User: A tyrosine on one of the target's strands lies within the site in question. The target is an Imm1 family immunity protein from Burkholderia, possibly a single domain of it.

Target: MYADDFDGENEVATLDELIEFLGRKPAFNANNFTLTFEDDGFPQLNIFSKDEIAVVYYMDAGENFVSQGRSREVAVETFYENKLGGEVKLAKSCVVAKDEAIEAAKQFFSTRKRPDVLSWDEL

Starting nanobody: DVQLVESGGGLVQPGGSLRLSCAASESIFGIYPMAWYRQGPGEQRELVAVILGEYNKSYADSVKGRFTISRDNAKNMVYLLMSNLRPEDTAVYYCNRGRNGPWGQGTQVTVSS

The predicted pose of the binder on its target:
């Protein structure tokens, strides 16, 4: 599986390698992961992570989904696109625990389908 | 409601280039996936490219290496740079937030010698 983050392009072959990779926080105690099985292909799992929280996107040929968290607060959480910054403000209602994002990534690795360990909002 | 307006289409020779633009009527809160679609004569609408962020892009196999999707959030703009155009790229091009409309008028791209 192709796995990109703040430090560039990588490849993971096992669940253990995936879990280790998803623990990386190169800057701002954060990262921006892109997981695919084909170079620039679909389906794609994108994970913005910071501290112990994340927002997850699943994109498949025009069907786009974002993680549904528990917060009902009308507010934003700041994430980062790259190791130099590139601040991105995402709705707190989309925020999940990083551990939940990792479980979603593991399920995506195994099934190549939208993880059902998260609740999703269609975009 | 967000309105999306496509522009930049035209008539071009094979091997030529065009840059399509998509103007959004209002800012989208946070990163929101934006996409280009196309529909040729008598064909179904097909996905061309998707952008979530600068490092989160994807392309249809038929356009990989020739087309580049990009966005400028400060200007509420999405772009499609098309290079090495072929007659098979002839279509009306649409920008949208997902496959579930409403769809705009689109912008016509015609690749012909």
């Amino acid at each position: 599986m192709y796995a990109d983050d703040f430090d560039g392009e990588n490849e993971v072959a096992t669940l253990d390698e995936l879990i280790e990779f998803l623990g990386r926080k190169p800057a701002f105690n954060a990262n921006n992961f892109t997981l695919t099985f084909e170079d620039d292909g679909f389906p794609q799992l994108n994970i913005f992570s910071k501290d112990e929280i994340a927002v997850v996107y699943y994109m498949d040929a025009g069907e786009n989904f974002v993680s549904q968290g528990r917060s009902r607060e009308v507010a934003v959480e700041t994430f980062y696109e790259n190791k130099l910054g590139g601040e991105v403000k995402l709705a707190k209602s989309c925020v999940v625990a990083k551990d939940e994002a990792i479980e979603a990534a593991k399920q995506f690795f195994s099934t190549r389908k939208r993880p059902d360990v998260l609740s999703w909002d269609e975009l | 409601d967000v309105q999306l307006v496509e522009s930049g289409g035209g008539l071009v020779q094979p091997g030529g280039s065009l840059r399509l633009s998509c103007a959004a009527s209002e800012s989208i809160f946070g990163i929101y996936p934006m996409a280009w679609y196309r529909q040729g004569p008598g064909e179904q609408r097909e996905l061309v490219a998707v952008i979530l962020g600068e490092y989160n892009k994807s392309y249809a196999d038929s356009v990989k290496g020739r087309f580049t999707i990009s966005r400028d959030n400060a200007k509420n703009m999405v772009y499609l740079l098309m290079s090495n155009l072929r007659p098979e790229d002839t279509a009306v091009y649409y920008c949208n937030r997902g496959r579930n409309g409403p769809w705009g008028q689109g912008t016509q791209v015609t690749v012909s010698s």

How does the nanobody meet that tyrosine?

Advisor: Numbering sequentially along each chain, without an antibody scheme, the tyrosine is target Y57. CDR1 and CDR2 both touch it and the nearby target M59. All structures and binding effects here come from computation rather than measurement. Each trial edits the template, meaning the best nanobody so far.

User: What does I31T/N100F do? Binder I31 packs against target V88 and L90, and its backbone hydrogen-bonds to target Y57. Binder N100 has no stable partner.

Advisor: The pair is predicted to weaken binding. T31 only grazes the target, while F100 rests against target E122. Lost hydrophobic packing is a plausible cause, though neither edit is tested alone.

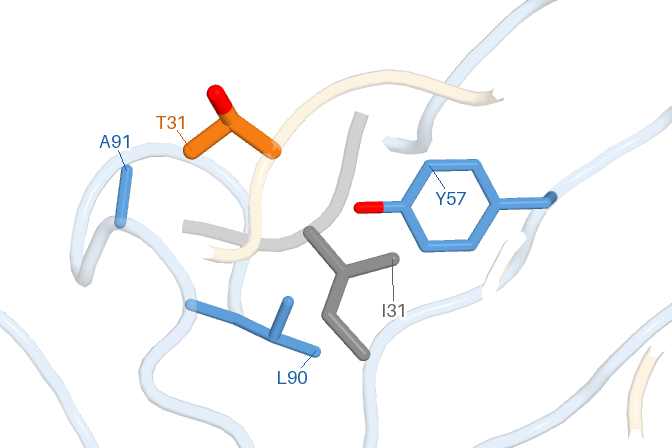
I31T near target Y57, L90 and A91, with the old binder overlaid on the new pose, the old side chain gray, the new orange and target residues blue. Only one of the repeated predictions is pictured each time, with dashes for its possible hydrogen bonds; some don't hold up in repeat predictions, and the text doesn't count them.

User: And N56I/R97G? Binder N56 hydrogen-bonds to target N32, T34 and N46, while R97 makes no lasting contact.

Advisor: The modelled interface deteriorates. I56 still touches target N46, but its hydrocarbon side chain cannot replace those hydrogen bonds. G97 finds no partner and may loosen CDR3, so either edit could contribute.

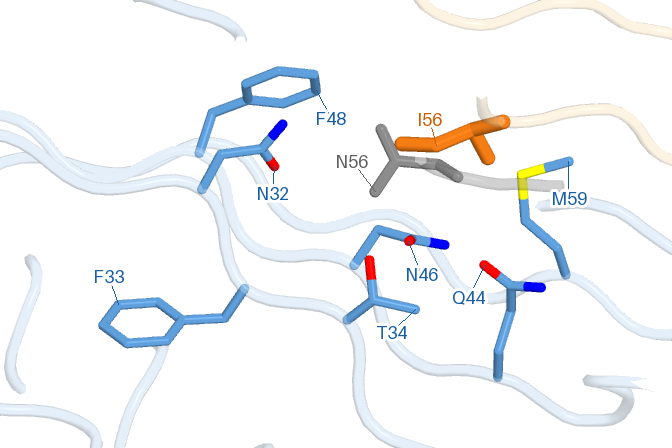
N56I among target N32, T34 and N46.

User: How about P33R/N100D? Binder P33 sits against target M59, N64 and L123, and N100 is free.

Advisor: This is far inferior by the score, and no reliable pose emerges. Arginine may be too large for the proline's place, but D100 could share the blame.

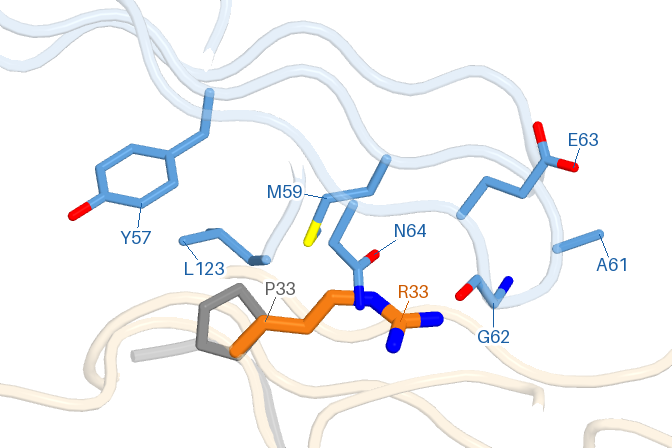
P33R overlaid on the earlier pose, near target Y57, M59, N64 and L123.

User: In S58K, the binder's serine starts out touching target F42 and hydrogen-bonding to the backbone of target D40 and G41. What follows?

Advisor: Predicted binding is about unchanged. K58 keeps the F42 contact and forms a salt bridge with target D40, which perhaps just offsets the lost hydrogen bonds.

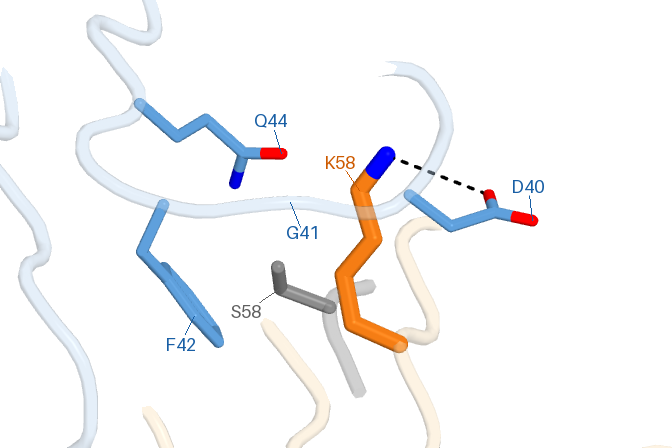
S58K beside target D40, G41 and F42.

User: What about Y59H? Binder Y59 pairs with target D40, backbone to backbone.

Advisor: The score is essentially level, so the template stays. H59 retains a backbone bond to D40 and adds packing and another hydrogen bond there, without apparent benefit.

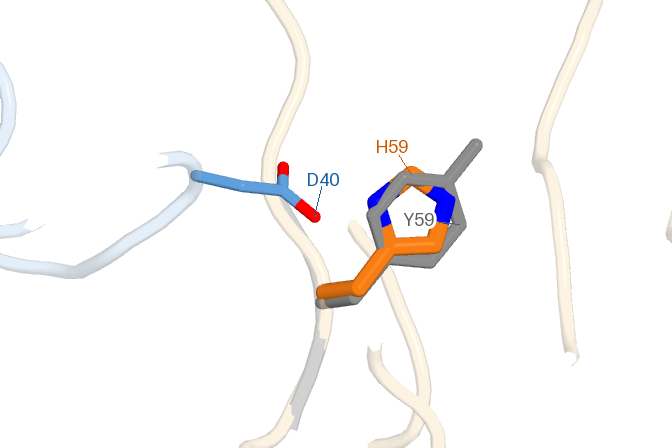
Y59H beside target D40.

User: Take V50E/S58P. Binder V50 touches target F42 and M59, and S58 bonds to the target's D40–G41 backbone.

Advisor: Together they are predicted to impair binding. E50 hydrogen-bonds to target N64 but leaves F42. P58 packs against target G41 and F42 without the serine's bonds, and binder K57 loses its backbone bond to target Q44. A charge among hydrophobic residues or a constrained backbone could be responsible.

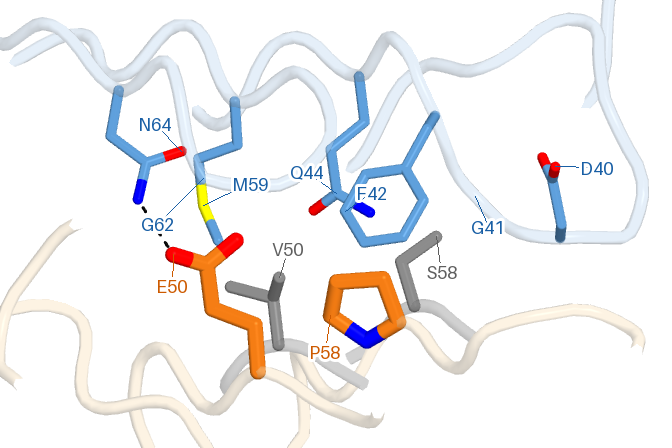
V50E/S58P near target G41, F42, M59 and N64.

User: What comes of G30E/R99K? Binder G30 only brushes target K89 and L90, as R99 does target G62 and E63.

Advisor: The modelled interface improves, and both edits enter the template. E30 hydrogen-bonds to the backbone of target K89. K99 makes a backbone bond with target G62 and a salt bridge with E63, and binder R97 gains a backbone bond to target N64. Firmer anchoring of two loops likely helps, though the credit cannot be divided.

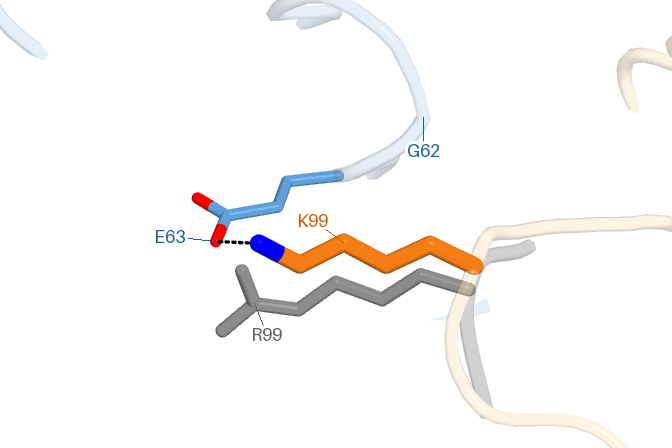
R99K beside target G62 and E63.

User: How does L52I fare? Binder L52 nestles among target N46, F48, Y57 and M59.

Advisor: It is inferior by the score. I52 touches the same four residues, so the contacts offer little explanation. Branching closer to the backbone may fit less comfortably.

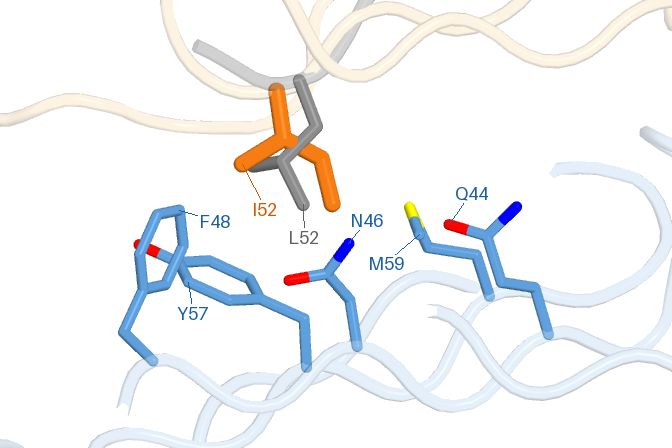
L52I among target N46, F48, Y57 and M59.

User: And L52K, in the same pocket?

Advisor: It is predicted to diminish binding sharply, and the model cannot settle on a pose. Burying a charge in this largely hydrophobic pocket is probably costly.

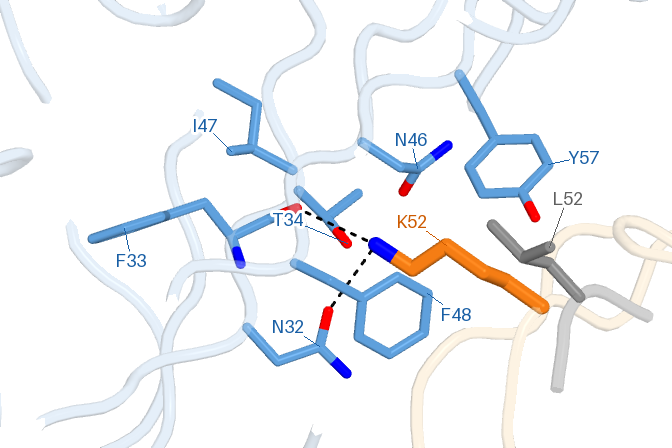
L52K near target N46, F48 and Y57.

User: What does P33H do? The binder's proline now touches target Y57 as well as M59, N64 and L123.

Advisor: The modelled interface deteriorates greatly. H33 hydrogen-bonds to Y57 and touches L123, but leaves M59 and N64 as the nanobody shifts. Histidine apparently cannot reproduce the fit of proline's compact ring.

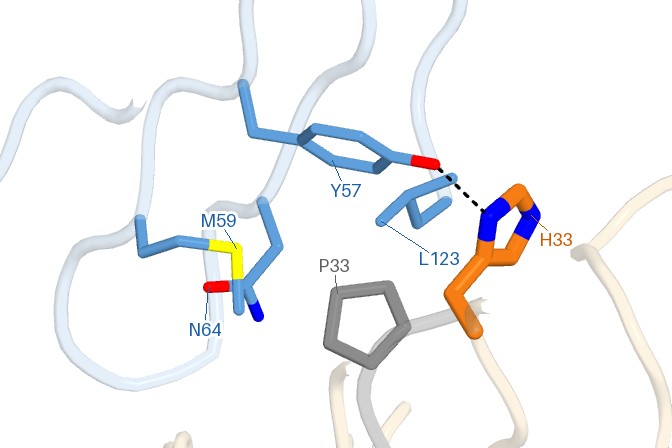
P33H near target Y57, M59, N64 and L123.

User: What about R97N? Binder R97 reaches target N64 through a backbone hydrogen bond.

Advisor: The variant is far inferior by the score. N97 loses that bond and merely grazes target L123, while binder K99 stops packing against target E63. Arginine may help hold CDR3 in position.

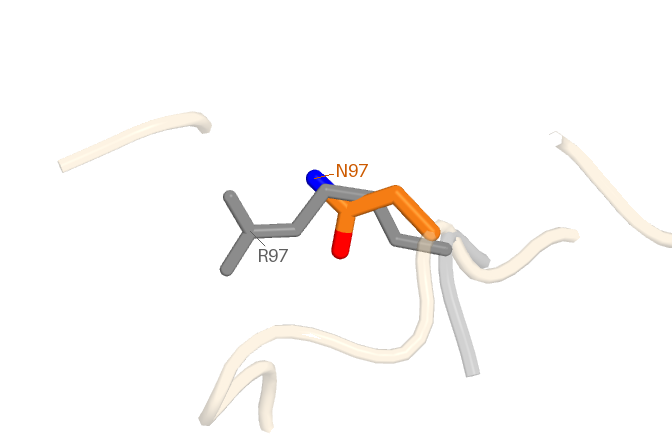
R97N, with no target residue close enough to be drawn.

User: And G53Y, where the binder's glycine hardly reaches target E81?

Advisor: It is predicted to weaken binding severely. Y53 packs against target F48, E81 and V88, so the new contacts don't explain the loss. The loop may need glycine's small size or backbone freedom.

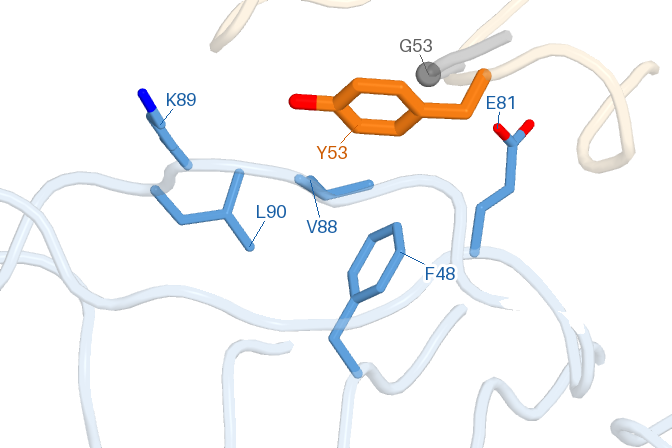
G53Y near target F48, E81 and V88.

User: How about E54K/G98Q? Binder E54 has a backbone bond to target E81, and G98 lightly touches target G62 and N64.

Advisor: The pair is predicted to impair binding heavily. K54 keeps the backbone bond but forms no salt bridge with E81. Q98 packs against target L123, while binder R97 loses its bond to target N64. CDR3 may be displaced, but the edits are not separated.

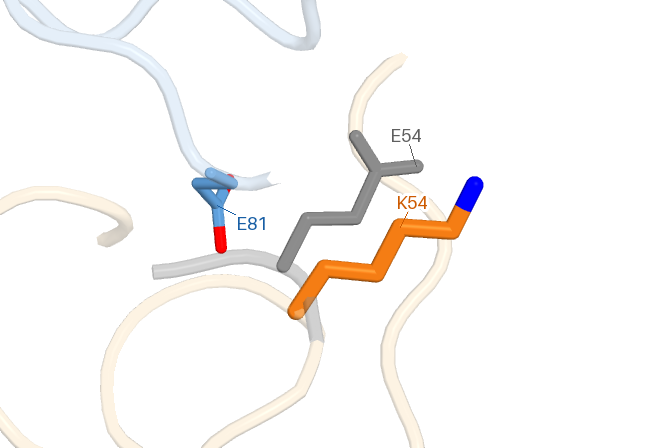
E54K beside target E81.

User: What happens with Y55L? Binder Y55 lies against target E81 and bonds to it through the backbone.

Advisor: This edit is predicted to diminish binding. L55 trades E81 for packing against target F6 and a backbone bond to target T34. The aromatic ring probably seats the loop better.

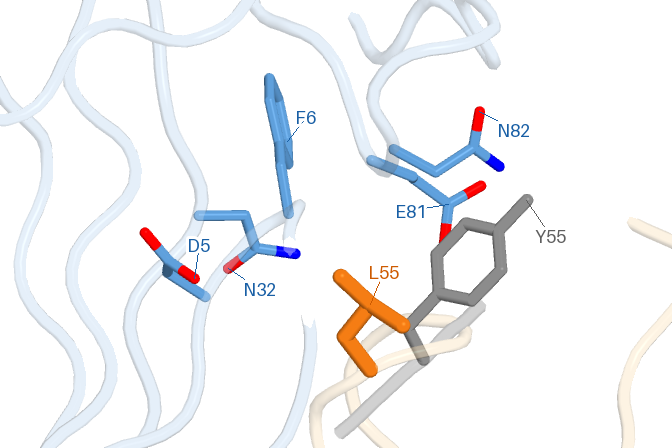
Y55L near target F6 and E81, with the old binder overlaid on the new pose.

User: And S58Y? In the current template, binder S58 just packs against target F42.

Advisor: It is predicted to boost binding and joins the template. Y58 packs against target T34, F42 and Q44 and hydrogen-bonds to Q44 and N46. A ring with a polar tip seems to suit this mixed surface, where lysine brought no gain.

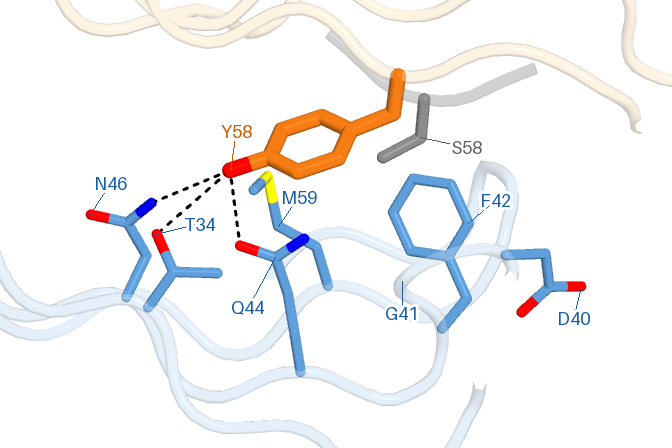
S58Y among target T34, F42, Q44 and N46.

User: What does Y55K do? Binder Y55 still bonds to target E81 and packs against both it and G86.

Advisor: The modelled interface deteriorates badly. K55 forms a salt bridge with target D4, but the pose shifts and binder L52 loses target F48. As with leucine, removing the ring seems to unseat the loop from E81.

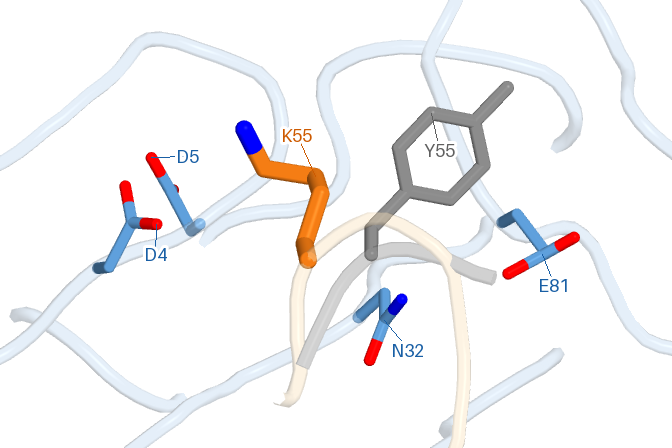
Y55K near target D4 and E81, with the old binder overlaid on the new pose.

User: How about Y32N? Binder Y32 rests against target L123.

Advisor: It is superior by the score and is carried forward. Binder N32 packs against target Y57 and L90 instead, and framework residues Y37 and L47 gain contact with target G62. The smaller side chain may let the nanobody settle closer, although binder I31 loses its bond to target Y57 and K99 its salt bridge.

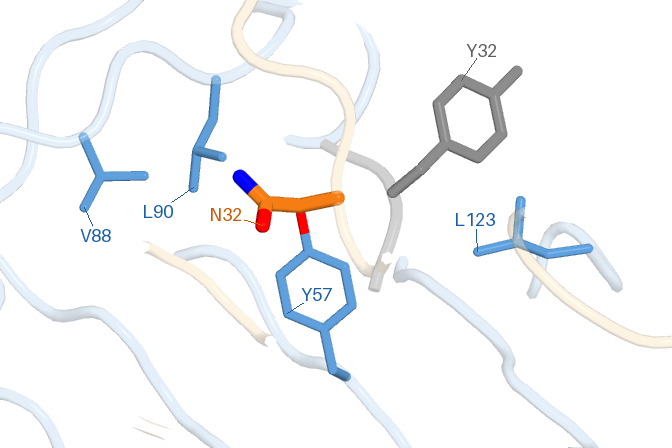
Y32N near target Y57, L90 and L123.

User: And P33S, with binder P33 still against target Y57, M59, N64 and L123?

Advisor: It is predicted to weaken binding drastically, leaving no dependable pose. Small and large replacements both fare poorly, which suggests that proline's shape and rigidity matter.

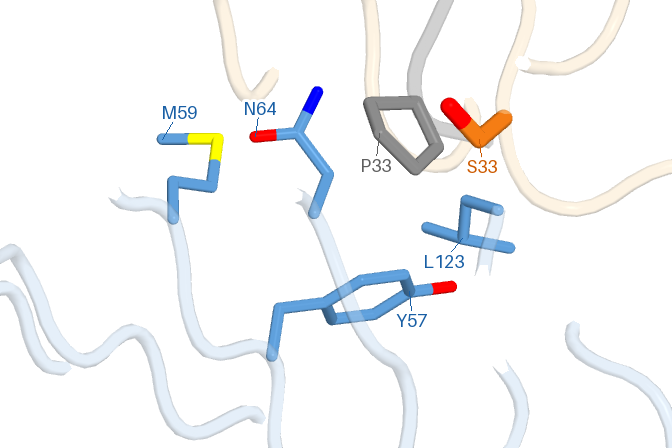
P33S near target Y57, M59, N64 and L123.

User: Which design comes out best overall?

Advisor: The one carrying G30E/Y32N/S58Y/R99K. It is far superior to the start by the score, and its interface is predicted with confidence.

Its sequence: DVQLVESGGGLVQPGGSLRLSCAASESIFEINPMAWYRQGPGEQRELVAVILGEYNKYYADSVKGRFTISRDNAKNMVYLLMSNLRPEDTAVYYCNRGKNGPWGQGTQVTVSS

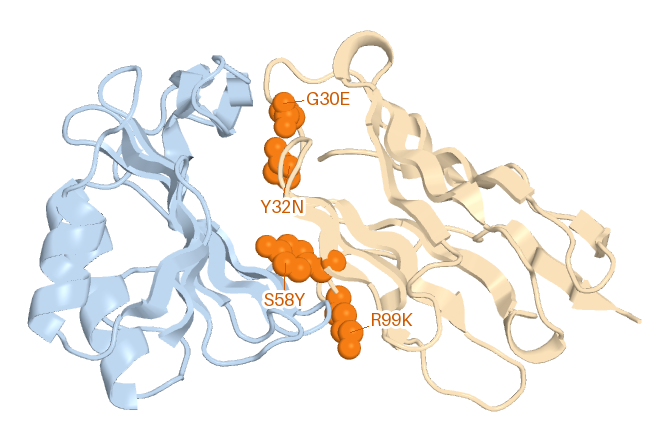
The final complex, with the target pale blue, the binder pale orange and side chains that differ from the start as orange spheres.

User: So what does this target want from a binder?

Advisor: The predictions favor a close, nonpolar fit around target F48, Y57 and M59, supplied by binder P33 and L52. Beside it, they favor tyrosine at binder position 58 for target F42 and Q44, tyrosine at 55 for target E81, glycine at 53 and the smaller asparagine at 32. In CDR3 they favor R97, near target N64 and L123. Binder E30 and K99 are supported as a pair, while the evidence for keeping hydrophobic I31 and polar N56 comes only from double edits.

They argue against replacing the proline, putting a charge or an early branch at 52, adding bulk at 53, or giving up the ring at 55 for a salt bridge.